# Substitutions in a minibinder against the copper chaperone PCu(A)C

The target was the copper chaperone PCu(A)C from Paracoccaceae.

Target sequence: MKQRSLISAAAAMVVLGAAATQAQEASAPGLEISGGFFRAAPMAGGNGAGFVTIHSTGPADVLLAFSTPACERPELHTHLNEDGIMKMRQVPSIEVPAGGNAVLQPGGLHLMCIGLTAKLAMGDLVPVTLEFQNAGKVEVNLPVKGPGAMN

Starting binder sequence: SEEESEEERNKRFIKEFREVERLVEEGKVDEAYSLFQRAGGKMEKKYIQHLGYLFDALFELQNAEEVGAEEEFIEEYRNDAKKRIKKLIKLLE

The predicted pose of the binder on its target:
């Protein structure tokens, strides 16, 4: 009588998905960066939109700019209503209230890229440097999500 | 004019957003975007978040068409814009 049986097939378990989900936080003295992402974008040369929440655990600060290898012309933008017409406008900076939040989210303030250097595909990570008036430069990796992602 | 009721205002906006949806479906994105900018700019602030979602969707759809994106991406953006329009209409109903 023989047996061979190889029952220990429980080897390749499903821990693969856990490694791809933690590229959104960053730390700096007094600041916590969370919830960030870029939407997928179809091709180089086009526009990209990025979002992030910035929390101050202490004093106020000001986001002055962002940069990334993925973008030729990074700008800070907001939606506004001008004479009864909705428009997007560049803003020079975004304030982070003391002990509070600056929320860059779809439909509001956002990171605008004019001139993407490549398409942004779902699952890519976009390295972003956020430049704050007081905290200086803070680096964060933002995942690319679907073209209509809200968070 | 006199105190237009919220219901009367909402019916007017629903009509405009149905027109925006029709224009999106017909591939007339520039017209849809312009109509949306004017209609959305007149709505109450309580709708601002959802108006912003639709603004972003139409802007991305317009950009995708302008840069000559593949039809699969354009269709994805079109479907997203239609979803945001339907959500706004539902909130106004």
């Amino acid at each position: 009588m023989k047996q061979r049986s190889l029952i220990s097939a429980a080897a390749a378990m499903v821990v693969l998905g856990a490694a791809a989900t933690q590229a959104q936080e960053a730390s700096a003295p007094g600041l916590e960066i969370s919830g960030g992402f870029f939407r997928a974008a179809p091709m180089a040369g086009g526009n990209g939109a990025g979002f992030v929440t910035i929390h101050s655990t202490g004093p106020a600060d000001v986001l002055l700019a962002f940069s990334t290898p993925a973008c030729e012309r990074p700008e800070l933008h907001t939606h506004l209503n001008e004479d009864g017409i909705m428009k997007m406008r560049q803003v020079p900076s975004i304030e982070v209230p003391a002990g509070g939040n600056a929320v860059l989210q779809p439909g509001g303030l956002h990171l605008m890229c004019i001139g993407l250097t490549a398409k942004l595909a779902m699952g890519d990570l976009v390295p972003v440097t956020l430049e704050f008036q007081n905290a200086g430069k803070v680096e964060v990796n933002l995942p690319v999500k679907g073209p209509g992602a809200m968070n | 004019s006199e105190e237009e009721s919220e219901e009367e205002r909402n019916k007017r906006f629903i009509k405009e957003f149905r027109e925006v949806e029709r224009l999106v479906e017909e591939g007339k994105v520039d017209e849809a975007y312009s109509l949306f900018q004017r209609a959305g700019g007149k709505m109450e602030k309580k709708y601002i978040q959802h108006l912003g979602y639709l603004f972003d969707a139409l802007f991305e759809l317009q950009n995708a068409e302008e840069v000559g994106a593949e039809e699969e991406f354009i269709e994805e953006y079109r479907n997203d814009a239609k979803k945001r329009i339907k959500k706004l209409i539902k909130l106004l109903e």

All structures and binding outcomes here were computed predictions, not measurements.

## Gly40Asp/Phe55Trp

In the binder's second helix, Gly40 grazed target Met86; in its third, Phe55 packed against target His79, Met86, Lys87 and Met88. Introduced into the starting design, the pair produced a predicted loss in binding and was dropped. The model could not place the variant reliably. A larger ring may have crowded this patch, or aspartate may have sat poorly beside methionine.

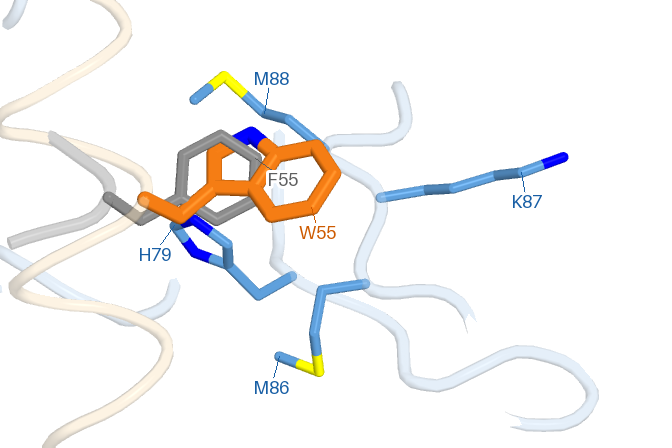
Phe55Trp beside target His79, Met86, Lys87 and Met88, with the old side chain gray, the new one orange and target residues blue. In every panel, a dashed line is a polar contact in that particular model; the text counts only contacts that most of the models share.

## Ile48Gly/Gly52Tyr/Ala64Pro

In helix 3, Ile48 brushed target Met86, Gly52 lightly touched target His79, Met86 and Gly107, and Ala64 made no lasting contact. By the model's reckoning, the variant bound more weakly, so the starting design stayed. No dependable pose emerged. Glycine and proline both tend to destabilize helices, so the tyrosine was not necessarily responsible.

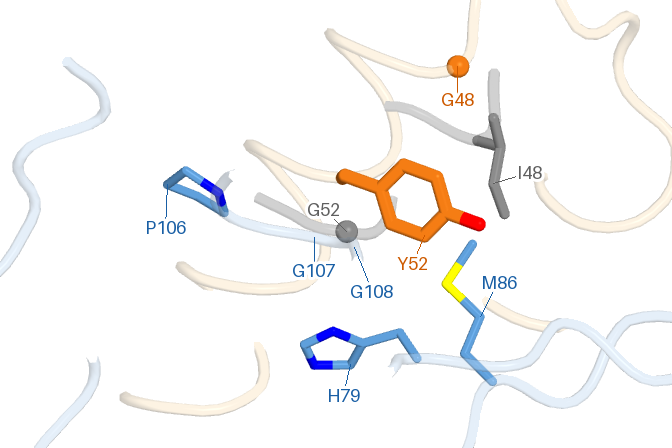
Gly52Tyr and Ile48Gly near target His79, Met86 and Pro106 to Gly108.

## Gly52Asn

Gly52, with its faint contacts to target His79, Met86 and Gly107, was next replaced alone. The substitution improved predicted binding and gave the new working design. Asn52 packed against His79 and Gly107 and hydrogen-bonded to the Gly107 backbone, probably filling space that glycine left empty. Binder Asn63 also gained a hydrogen bond to the target's Asn47 backbone, while binder Gln49 lost one to target Pro106.

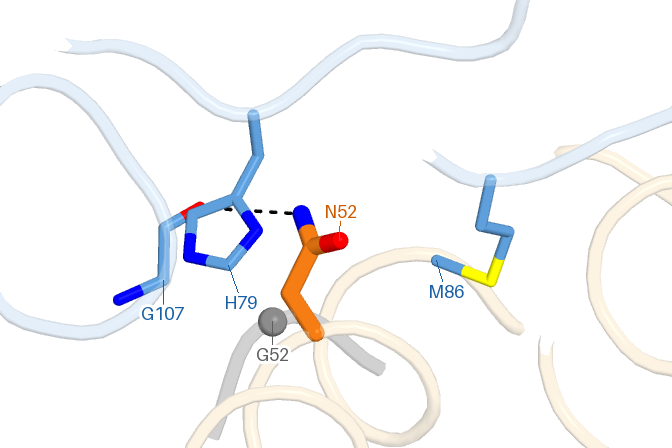
Gly52Asn with target His79, Met86 and Gly107.

## Arg38Leu/Ile48Leu/Asp56Tyr

Binder Arg38 and Ile48 only skimmed target Gly84 and Met86, respectively, whereas Asp56 hydrogen-bonded to target His79 and the Gly107 backbone. The predicted verdict was strongly unfavorable, and the set was discarded. The complex could not be modelled with confidence. Replacing a compact hydrogen-bonding carboxylate with a bulky ring was the likeliest cause, though it was not isolated.

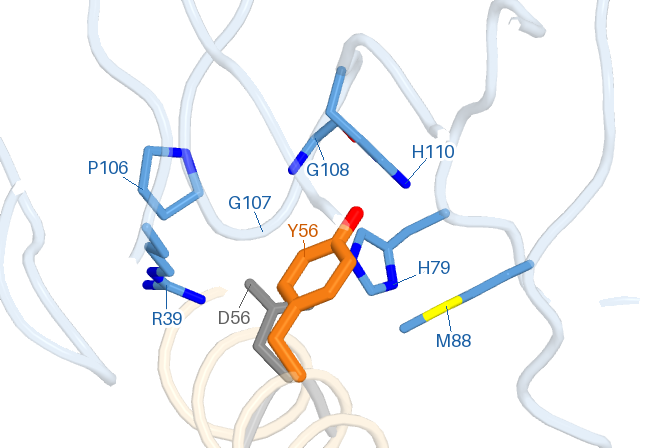
Asp56Tyr, overlaid on the earlier design's pose, near target Arg39, His79, Met88 and Gly107.

## Glu66Arg

Glu66, late in helix 3, had no stable contact with the target. Introduced into the working design, arginine produced a predicted gain in binding and was kept. It made no stable contact either, and binder Glu60 lost its packing and salt bridge with target Arg39. The contacts did not explain the gain.

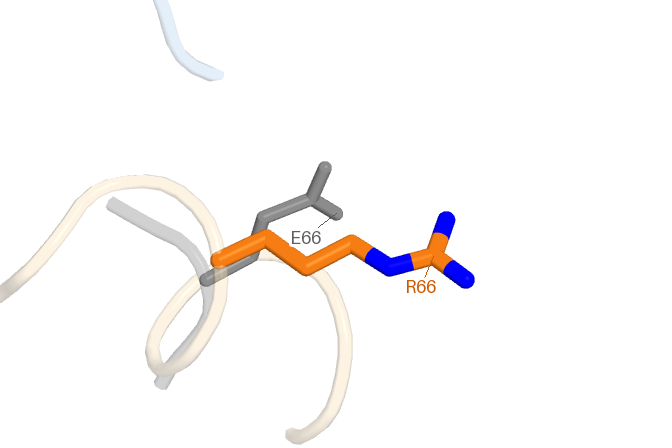
Glu66Arg, with no target residue close enough to draw.

## Asn63Ser/Asp80Ile

Binder Asn63 packed against target Gly46 and Asn47 and hydrogen-bonded to the latter's backbone; Asp80, in helix 4, did not engage the target. The model rated this variant a stronger binder, and both substitutions were carried forward. Ser63 only brushed Asn47, but Ile80 packed on target Pro147, as did binder Glu76. Glu60 regained its salt bridge, although binder Arg84 now also lay near the like-charged target Arg39. Nonpolar cover for the proline ring plausibly helped.

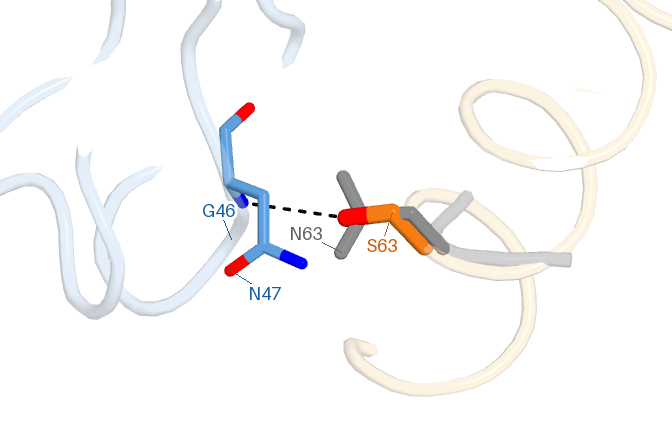
Asn63Ser with target Gly46 and Asn47.

## Ser34Asp/Glu44Pro

Neither Ser34 in helix 2 nor Glu44 in the following loop contacted the target consistently. The pair improved predicted binding and joined the working design. The new residues also stayed off the interface, leaving the result unexplained by contacts; proline may have stiffened the loop.

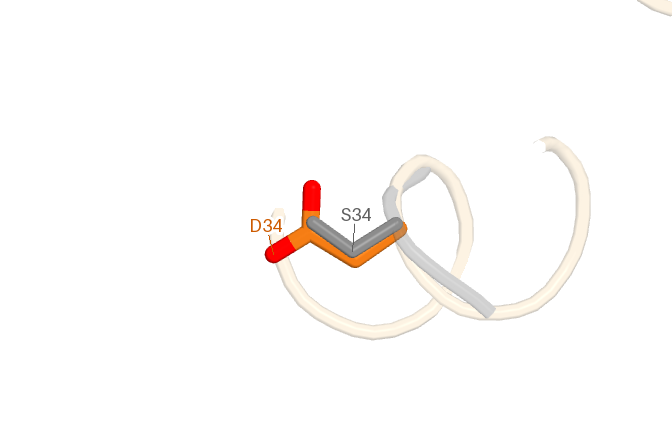
Ser34Asp, with no target residue within drawing range.

## Val67Glu/Glu76Val

Val67 in helix 3 rested on target Met43, and Glu76 in helix 4 on target Pro147. The predicted verdict was neutral, and the pair was not retained. Both contacts survived, and Glu67 also reached target Gly46 and hydrogen-bonded to the Asn47 backbone. Binder Ser63 lost a hydrogen bond to that same backbone, so one bond may simply have replaced another.

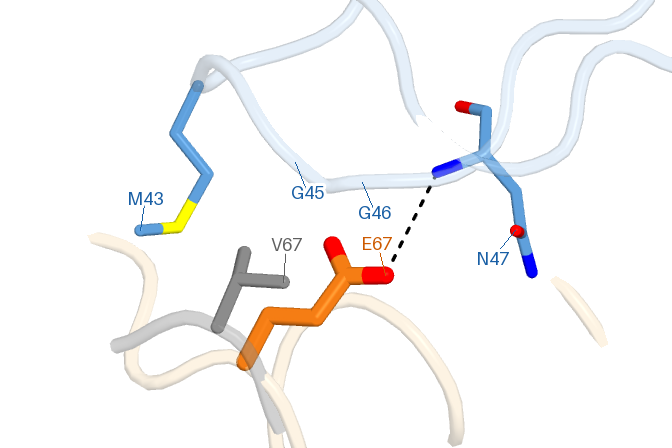
Val67Glu with target Met43, Gly45, Gly46 and Asn47.

## Ile48Lys/Tyr53Asn/Phe73Asp

Binder Ile48 grazed target Met86, Tyr53 packed on target Pro106, Gly107 and Met150, and Phe73 covered target Ala41, Pro42 and Pro147. Together the substitutions produced a predicted gain in binding, and all were kept. Lys48 left the interface, Asn53 retained only Met150 and Asp73 only Pro42, while binder Gln49 recovered its hydrogen bond to the Pro106 backbone. The two rings were apparently dispensable, and removing them may have let the helices settle differently.

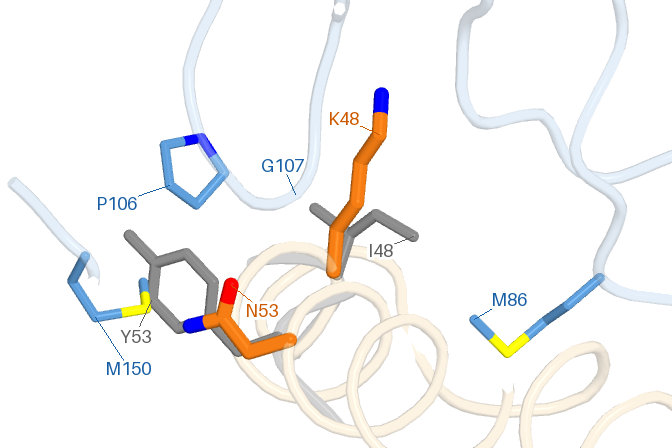
Tyr53Asn and Ile48Lys near target Met86, Pro106, Gly107 and Met150.

## Ser5Thr/Gln37Lys/Lys90Glu

Binder Ser5 and Lys90 lay off the interface. Gln37, in helix 2, hydrogen-bonded to the backbone of target Met86 through both its main chain and its side chain. By the model's reckoning, the variant bound about as well as the working design, which stood. Lys37 kept the main-chain bond and exchanged the other for packing on Met86, apparently an even trade.

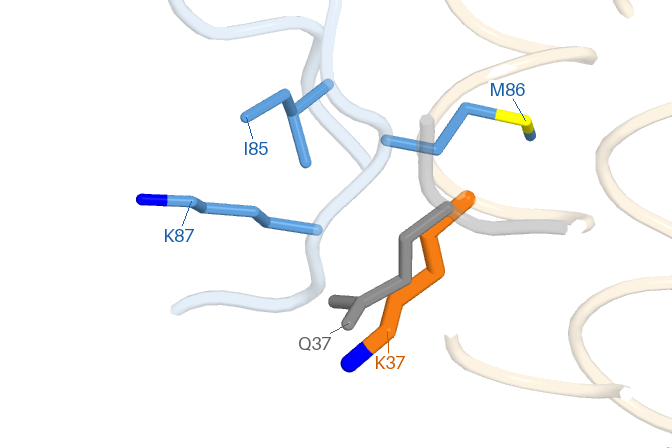
Gln37Lys with target Ile85, Met86 and Lys87.

## Glu3Gly/Gln37Lys

The replacement of Gln37, hydrogen-bonded to target Met86, was now paired with one at Glu3, in the binder's uninvolved N-terminal loop. Predicted binding hardly moved, and neither was adopted. Gly3 stayed off the interface and Lys37 behaved as before. Binder Asp56 lost its hydrogen bond to target Gly107, suggesting that this bond was expendable.

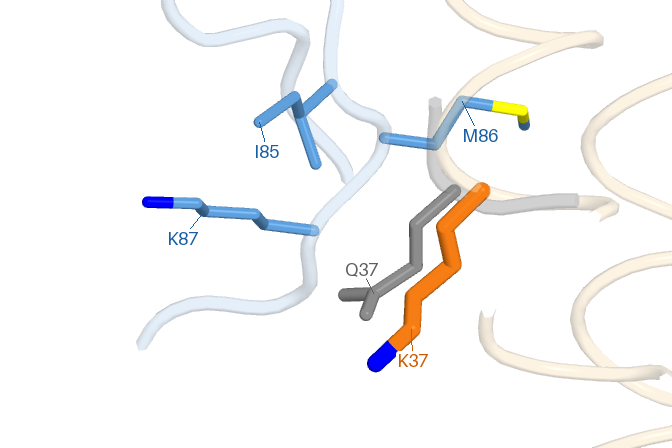
Gln37Lys beside target Ile85 to Lys87.

## Asp56Thr/Arg84Pro

Binder Asp56 formed a salt bridge with target Arg39 and hydrogen bonds to His79 and the Gly107 backbone. Arg84, in helix 4, lay near Arg39 and hydrogen-bonded to the target's Gly148 backbone. The computed verdict was strongly unfavorable, and the pair was rejected. Thr56 merely brushed target Arg39, His79 and Met88, and Pro84 made no steady contact. Binder Gln49 and Glu76 also lost contacts. Losing the carboxylate probably hurt, but proline could also have distorted helix 4.

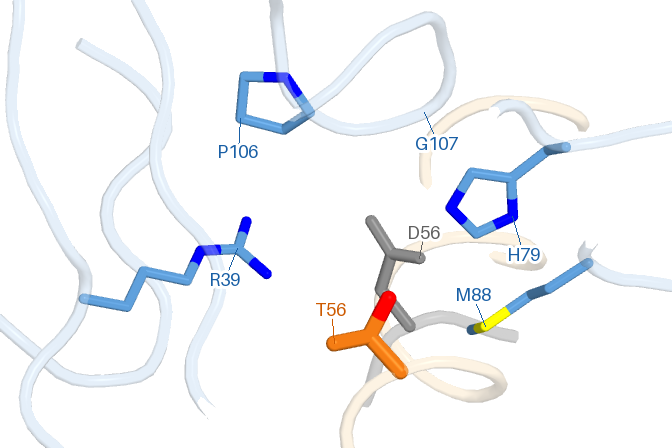
Asp56Thr with target Arg39, His79, Met88, Pro106 and Gly107.

## Glu60Pro/Tyr77Phe/Arg84Leu

Binder Glu60 formed a salt bridge with target Arg39, and Arg84 bonded to the target's Gly148 backbone. Tyr77, in helix 4, packed on target Pro42 and Pro147 and hydrogen-bonded to the Ala40 backbone. The substitutions produced a large predicted loss in binding and were dropped. Phe77 still packed but lacked the bonding hydroxyl, Leu84 disengaged, and Pro60 only grazed target Asn47. Binder Asp56 lost its salt bridge too. New packing around target Pro42, Met43 and Gly46 apparently could not offset the missing polar contacts and a proline within helix 3.

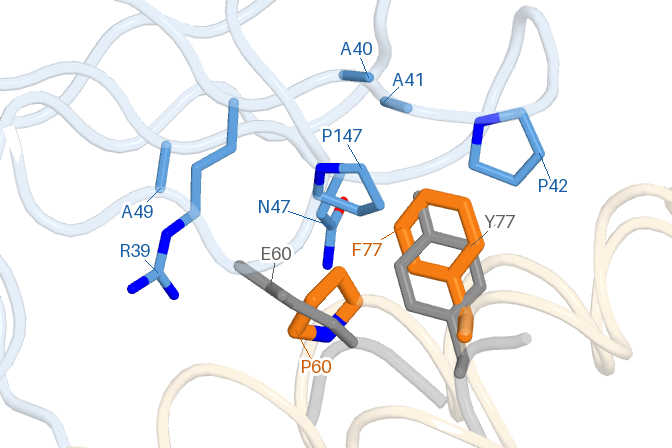
Tyr77Phe and Glu60Pro near target Arg39 to Pro42, Asn47 and Pro147.

## Gln37Lys/His50Ala

Gln37 still held the backbone of target Met86, while His50 in helix 3 had no lasting target contact. The variant was predicted to be about as good a binder as the working design and was not taken forward. Lys37 again packed on Met86 and kept the main-chain bond. Ala50 stayed off the interface, consistent with little role in recognition.

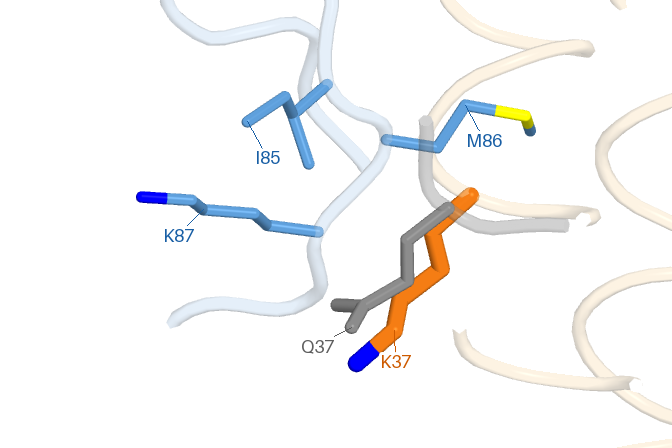
Gln37Lys next to target Ile85, Met86 and Lys87.

## Phe36Asn/Phe59Ile

Phe36 in helix 2 packed on target Met86, and Phe59 in helix 3 on target Asn47, Met88 and Met112. The substitutions left predicted binding about level and were not kept. Asn36 only skimmed Met86 and Ile59 retained just Met88, while binder Gln37 picked up target Ile85. Neither ring seemed essential, though the new contact may have compensated.

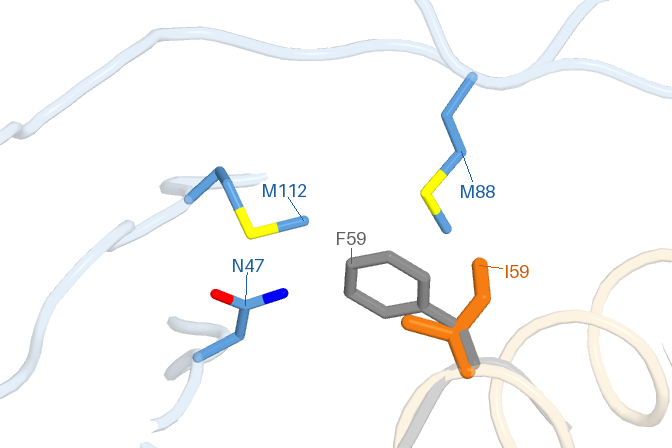
Phe59Ile with target Asn47, Met88 and Met112.

## Gln37Lys/Asn52Trp

Binder Gln37 bonded to target Met86, while Asn52 packed on target His79 and Gly107 and bonded to the Gly107 backbone. The predicted verdict was favorable, and both substitutions entered the working design. Trp52 gave up that hydrogen bond but spread across target His79, Leu80, Met86 and Gly107. Binder Asp56 lost its Gly107 bond but packed on target Arg39, and Glu60 bonded to the target's Gly148 backbone. Binder Glu76 left target Pro147, and Arg84 moved away from Arg39.

Lys37 made its familiar contacts and had appeared only in neutral designs, so the broad indole was the likelier contributor. Its fit also suggested that bulk alone did not explain the earlier Gly52Tyr result.

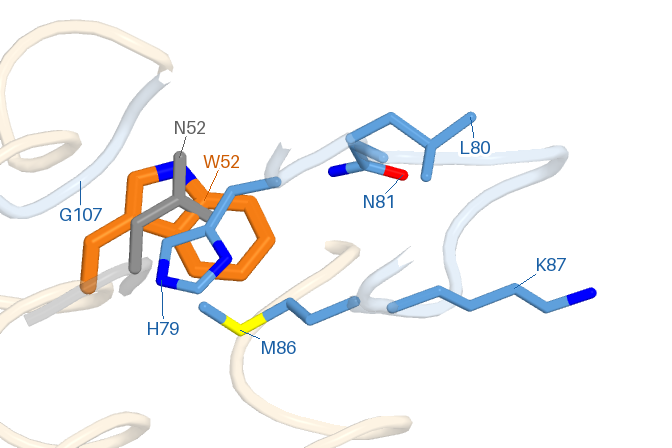
Asn52Trp with target His79, Leu80, Asn81, Met86, Lys87 and Gly107.

## Phe36Met

Binder Phe36 still rested against target Met86. Introduced into the working design, methionine produced no net change in predicted binding, and phenylalanine stayed. Met36 packed on the same residue, suggesting a tolerant position.

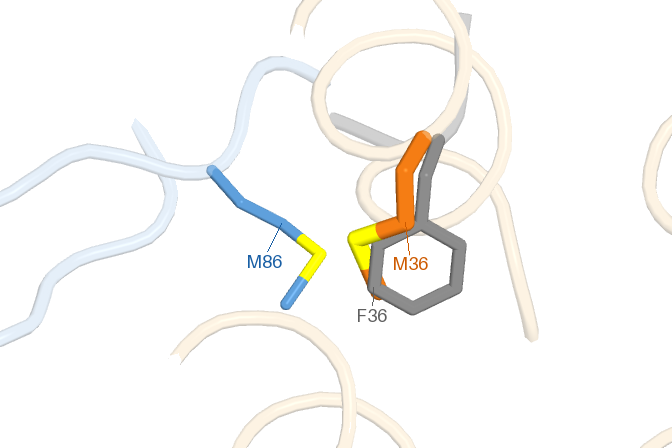
Phe36Met with target Met86.

## The final design and what the target wants

The best design overall came from the Gln37Lys/Asn52Trp step. It had a confidently modelled interface and was predicted to bind far better than the start. It carried Ser34Asp, Gln37Lys, Glu44Pro, Ile48Lys, Gly52Trp, Tyr53Asn, Asn63Ser, Glu66Arg, Phe73Asp and Asp80Ile.

Final binder sequence: SEEESEEERNKRFIKEFREVERLVEEGKVDEAYDLFKRAGGKMPKKYKQHLWNLFDALFELQSAERVGAEEEDIEEYRNIAKKRIKKLIKLLE

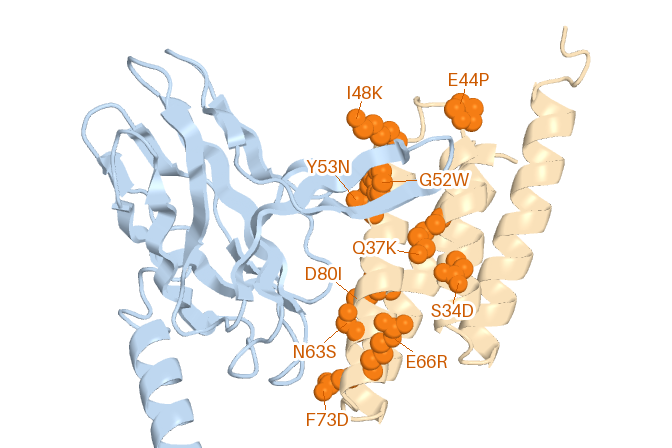
The final complex, with the target pale blue, the binder pale orange and side chains that differ from the start as orange spheres.

The predictions favored covering the target's His79, Met86 and Met88 patch with binder Trp52 and Phe55, supported by Leu51 and a hydrophobic residue at 59. Main-chain hydrogen bonds from binder positions 37 and 41 held target Met86 and Asn81, and 37 accepted glutamine or lysine. Binder position 36 was permissive, and 53 and 73 needed no aromatic ring.

They also favored acidic binder residues at 56 and 60 facing target Arg39, with Asp56 bonding to His79 as well. Binder Tyr77 and Ile80 supplied nonpolar cover for target Pro147, while Tyr77 and Arg84 bonded to the target backbone at Ala40 and Gly148.

The predictions argued against removing those carboxylates, placing proline inside helices 3 or 4, and combining Gly40Asp with Phe55Trp. Each warning came from designs with several substitutions, so individual blame remained an inference.